# Reshaping a nanobody interface with a Brevundimonas BLUF protein

The starting design is a nanobody (VHH) modelled against a BLUF domain-containing protein from Brevundimonas. All structures and outcomes here are computed predictions, and none comes from an experiment.

Target: MTSPIERIVYRSDAVALSEGPIDVSGIVSTSVRNNAKRRVTGALALRDGTFVQVLEGDPEVLTALLETLEGDDRHRNVRVLARWPVQAQLFMGWAMALVDTRGLSAHHSKLLTQTGSGAQVTGVMIDLASARLGSMI

Starting design: EVQLVESGGGLVQPGGSLTLSCAASGFTFRRFFSAWYRQAPGKKRELVAGINFFGNTNYMDSVKGRFTISRDNAKNSVYLQMNSLRAEDTAVYYCATTFVKDYLPHDVWGQGTLVTVSS

A model of the two together, with the target as the first chain:
């Protein structure tokens, strides 16, 4: 039997663990480990001090995961942009894709980190991830 | 206007093979996510196979090793090769596609094609 699938999009403020760089790899590693076991897929971006994350999976699993993420010291001010039912996991095959934001226009950066809806943020994340993978396929 | 055109359904004997096709038209987008779903009478719709924007695939457990999803981006088409068909595979098969336009995902469904596996 197939359970319903939801998508959550949230933003948060990145926190450096020391006076050094933000620990993106640690967040990615934790997400990959936990998400694969629970059939969660998604993408993570960091731009201008803001984390943006798309998560897809079973609603109850996503609720528990969001609670875990809200307690993670590597970011603060977690704010959910949107949570809605979806037909499919668009990032399947990726327990957590790290999205490269280099070269992003000021307009698209603003959509990603400030003004975009959950759907718009999802679309930006797909486009960015797809552009990097096109040369490897 | 975006449309999905499904083909390839029909009547086949157990152990036989069919290829389902799903062609997307009415847009010029470069990438899409596609999936095949099926619904048998009196049952809930279930995901059979999917292929995402990046080329990754997944399958429901009961069809692994028998069914193969593939995509031809030049033709905006997705295929489901179904081998070693069983009576339990009898269902209406639906193609669903998600594409990104102007940074928004859009979902489209086909009308379905009937696959009947019967001796």

Numbering runs sequentially along each chain, without an antibody scheme. The binder's CDR2 and its CDR1 residue F33 cover a largely hydrophobic target loop, A88 to W94, with CDR2 also reaching the target helix around I126 and S130. CDR3 follows that helix from A119 to D127 and extends to target H108. Binder framework residues Y37 and W109 hydrogen-bond to target Q87.

Each design is built from and compared with the reference, the best design so far.

## 1. T98L, Y103M, P105I

This design ranks worse. In the reference, binder T98 touches target L90, P105 touches target A119, and Y103 hydrogen-bonds to target H108. Methionine lacks tyrosine's ring and hydroxyl, and replacing proline may loosen CDR3. The variant has no reliable placement, however, and no single substitution can be blamed.

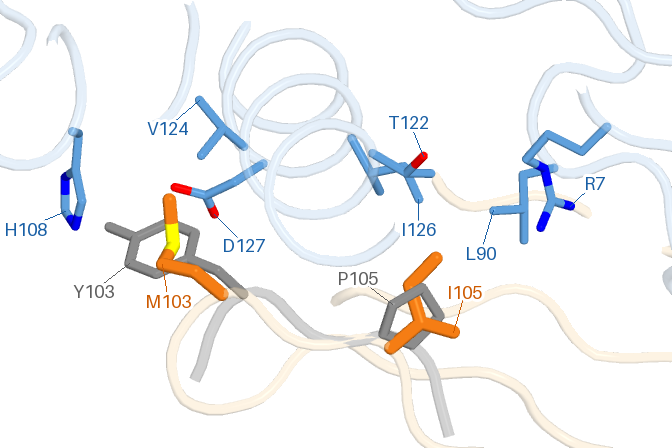
Y103M and P105I, with old side chains gray, new ones orange, and target residues including L90, H108 and V124 blue. Each close-up shows one of several predicted models, with close polar atoms joined by dashes; some don't hold up in repeat predictions, and the text doesn't count them.

## 2. N52L, F53Y, Y103H

Predicted binding is weaker, and the binding geometry becomes uncertain. Leucine cannot reproduce binder N52's hydrogen bond to the target M92 backbone. F53Y adds a hydroxyl near nonpolar target L90 and I126, while Y103H shortens the reach toward target H108. Any of these could contribute.

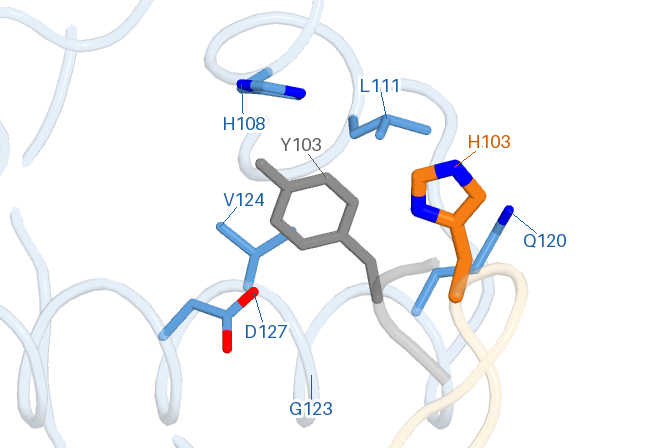
Y103H laid onto the reference pose, near target H108, V124 and D127.

## 3. G50D, F53M, L104I

The predicted effect is negative. Binder G50 only grazes target M92, so aspartate may crowd a charge against it. The other substitutions reshape side chains resting on target L90 and I126 (F53M) and A119 and Q120 (L104I). Without a dependable pose, the cause stays open.

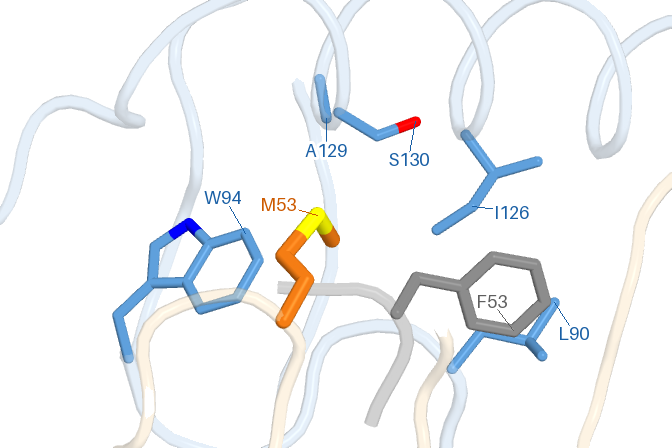
F53M beside target L90, W94 and I126.

## 4. F32W

This design ranks far better. Binder F32 has no consistent target contact, whereas W32 nestles among target L90, F91, W94, I126, A129 and S130 and hydrogen-bonds to the L90 backbone. The larger ring probably bridges loop and helix, and its NH offers a donor that phenylalanine lacks.

Binder P105 also gains target T122 and G123, while binder F54 loses target A129. F32W is carried forward in the new reference.

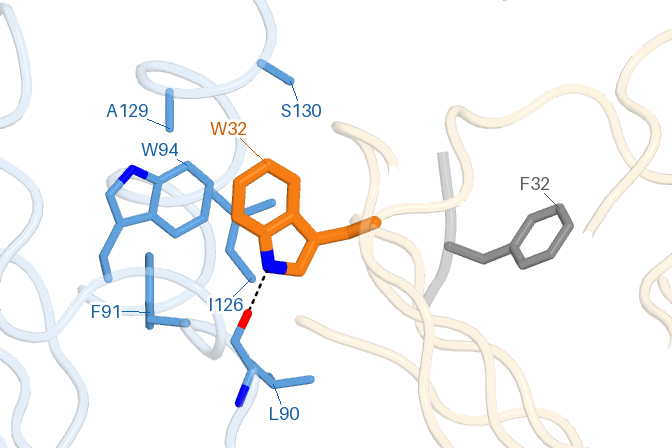
F32W among target L90, F91, W94, I126, A129 and S130.

## 5. R30N

The result is a large predicted loss. In the reference, binder R30 hydrogen-bonds to both the backbone and side chain of target S130. Asparagine is shorter and uncharged, so it may fail to support this edge of the interface in the present setting. The variant cannot be placed reliably enough to check.

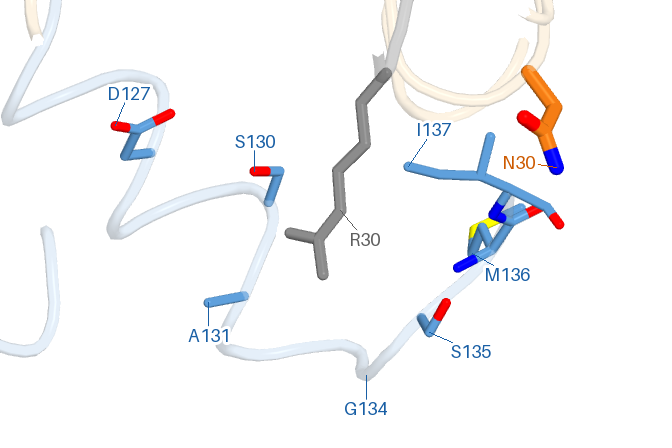
R30N laid onto the reference pose, near target D127, S130 and A131.

## 6. F53Y, N58A, L104I

This is expected to be a much weaker binder, and its pose is unresolved. The substitutions alter binder F53, now against target S130, N58 against target M92, and L104 against target A119 and Q120. F53Y and L104I each appear in an earlier losing design, but neither is tested alone.

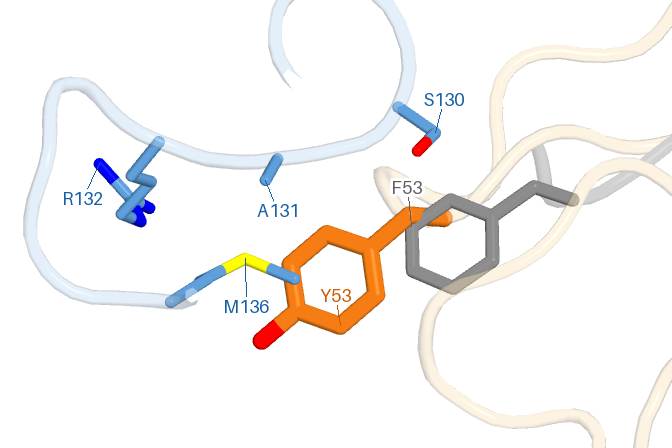
F53Y near target S130, A131, R132 and M136.

## 7. W32I

Predicted binding is far weaker, with no trustworthy placement. Isoleucine is hydrophobic but has neither tryptophan's broad ring nor a side-chain donor for the target L90 backbone. Together with the F32 comparison, this suggests that hydrophobicity alone is insufficient here.

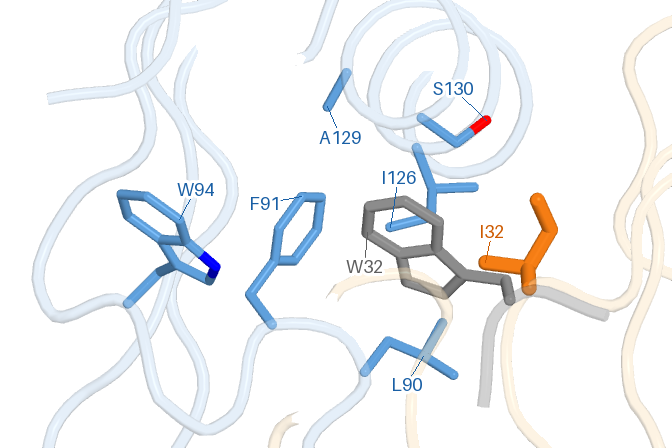
W32I among target L90, F91, W94 and I126.

## 8. R30N, L104A, D107L

The design ranks worse, and the pose shifts. Binder N30 loses the bonds to target S130, A104 only brushes target A119 and G123, and L107 grazes target A88 where aspartate had no stable contact. Binder P105 gains target L90, but Y103 no longer rests on target V124, nor W109 on target Q87. The loss is smaller than with R30N alone, so the other substitutions may partly compensate.

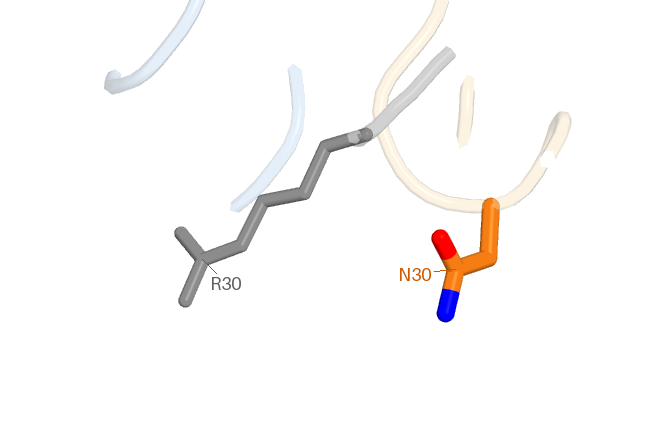
R30N with the old binder laid onto the new pose and no target residue close enough to draw.

## 9. R30I, Y103G, L104V

The predicted effect is strongly negative. Glycine removes the binder ring lying against target H107, H108, L111 and V124 and may make CDR3 more flexible. R30I forfeits side-chain hydrogen bonding to target S130, and L104V shortens the residue facing target A119 and Q120. No clear pose emerges, and the effects cannot be separated.

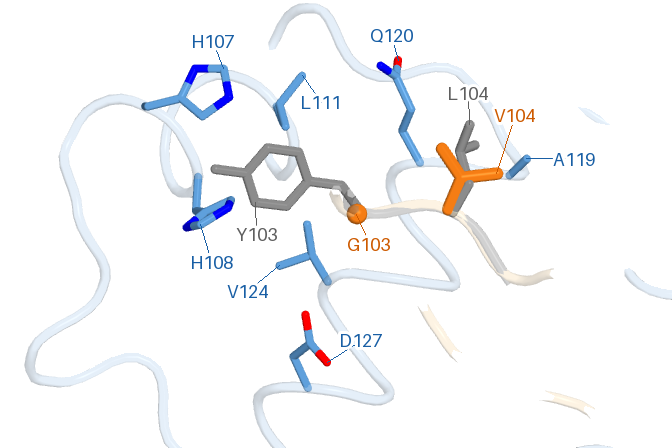
Y103G and L104V near target H107, H108, L111, A119 and Q120.

## 10. V100Q

This design ranks far worse. Binder V100 sits against target G123, I126 and D127; glutamine keeps the G123 contact and hydrogen-bonds to D127. The pose shifts, and binder R30 gains a salt bridge to target D127.

Meanwhile, binder W32 picks up target T122 and G123 but loses F91, A129 and its bond to the L90 backbone. The new polar contacts probably cannot repay the cost of unseating the tryptophan.

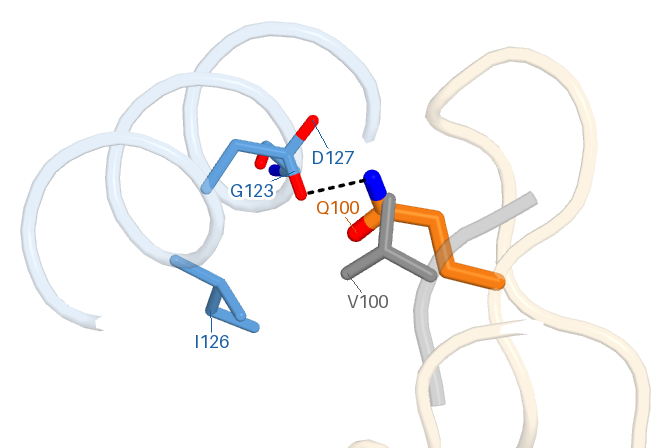
V100Q beside target G123, I126 and D127.

## 11. R30N, F53I, F54M

Predicted binding is stronger. Binder N30 again gives up target S130. Binder I53 meets target L133 where F53 met S130, and M54 keeps F54's contacts with target W94 and L133.

Since R30N alone is a large loss, the CDR2 pair probably supplies the benefit, perhaps because nonaromatic side chains fit this hydrophobic patch more easily. The arginine's bonds appear dispensable in this setting. All three substitutions enter the reference.

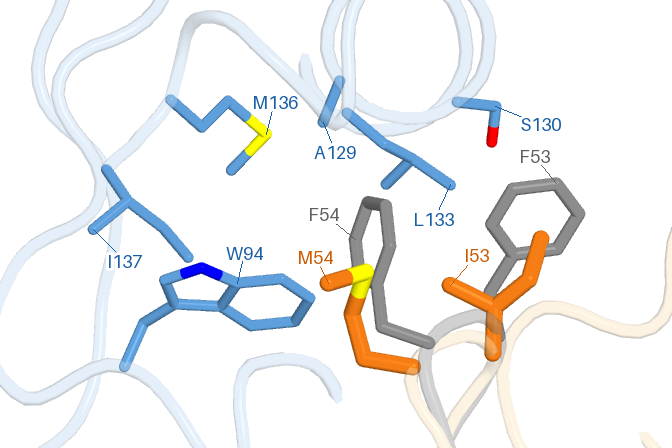
F53I and F54M near target W94, S130 and L133.

## 12. N58R, L104A, D107L

The combination brings a predicted gain. Binder R58 retains contact with target M92, A104 keeps target A119 but drops Q120, and L107 lightly touches target Q87, A88 and L90. Leucine may suit this partly nonpolar edge better than the unengaged aspartate.

Elsewhere, binder W32 gains target M136, N52 gains target W94, and Y37 bonds to the target Q87 backbone. Binder T98 loses target L90, and V100 loses target G123 and I126. No substitution can take sole credit, and all three are carried forward.

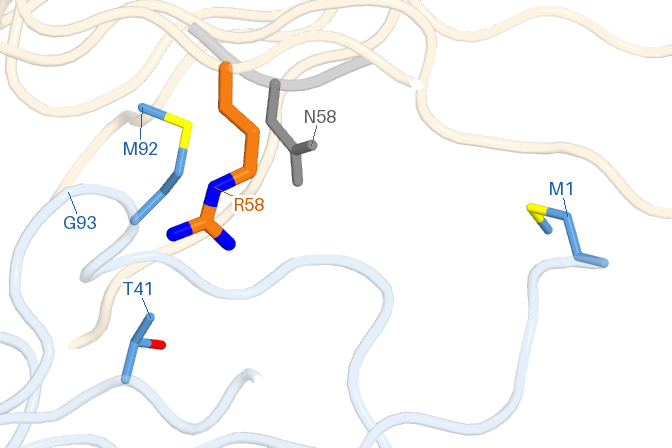
N58R near target M1, T41, M92 and G93.

## 13. L107V

This is expected to be a far weaker binder. The shorter valine loses leucine's light contacts with target Q87, A88 and L90. Binder T98 and V100 recover their earlier contacts, but F33 loses target A88 and L90, and W32 loses target M136. Leucine's own contacts hardly explain so large an effect; it may help set how the binder sits.

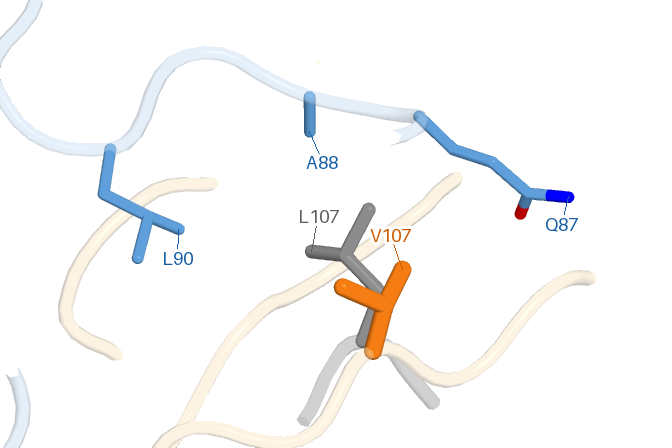
L107V beside target Q87, A88 and L90.

## 14. N52L

A large predicted loss follows. Binder L52 still touches target W94 but loses both the contact with M92 and the hydrogen bond to its backbone. Binder W32 also loses target M136, I53 loses target W94, and Y103 loses its backbone bond to target G123. Asparagine's bond probably helps align the wider interface.

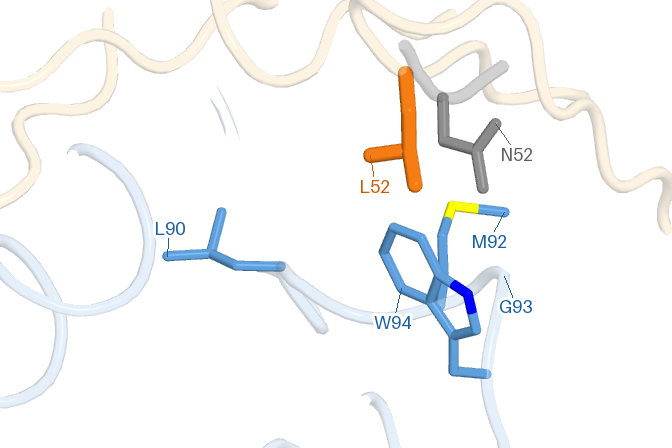
N52L beside target L90, M92, G93 and W94.

## 15. P105T

The design ranks far worse and has no dependable pose. In the reference, binder P105 fits against target L90, A119, T122, G123 and I126. Threonine adds a hydroxyl and releases proline's backbone constraint, which may disturb both this fit and the shape of CDR3.

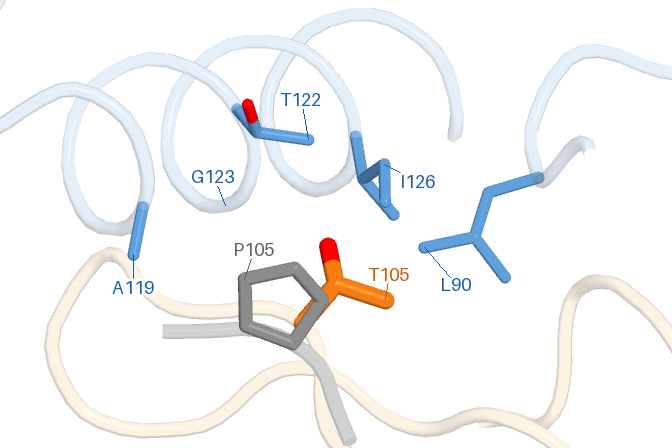
P105T laid onto the reference pose, near target L90, A119, T122, G123 and I126.

## The final design

Design 12 is the best overall, ranking far better than the start with a confidently predicted interface. It carries R30N, F32W, F53I, F54M, N58R, L104A and D107L.

Final sequence: EVQLVESGGGLVQPGGSLTLSCAASGFTFNRWFSAWYRQAPGKKRELVAGINIMGNTRYMDSVKGRFTISRDNAKNSVYLQMNSLRAEDTAVYYCATTFVKDYAPHLVWGQGTLVTVSS

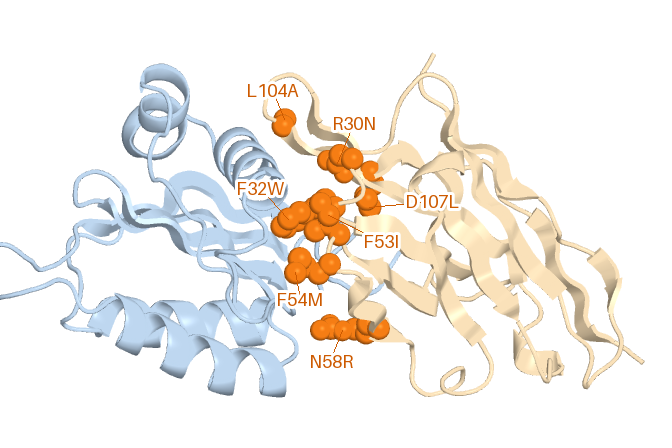
The final complex, with the target pale blue, the binder pale orange, and side chains that differ from the start as orange spheres.

## What this target wants

The predictions favor a binder that spans the target's L90 to W94 loop and the neighboring helix, combining hydrophobic fit with hydrogen bonds to the loop backbone. Single substitutions give the clearest support for binder W32 bonded to target L90, N52 bonded to target M92, a rigid P105 against the helix, and leucine over valine at binder position 107.

Binder I53 and M54 near target W94 and L133, along with R58 and A104, are favored only in combinations. Binder Y103 provides an aromatic surface against target H107, H108 and L111, though it is never changed alone. Binder F33, Y37 and W109 also make contact but remain untested.

The predictions argue against shrinking binder W32, making position 52 nonpolar, or removing R30 without the accompanying CDR2 changes. They also discourage adding a polar contact, as V100Q does, when it displaces the tryptophan from the target loop.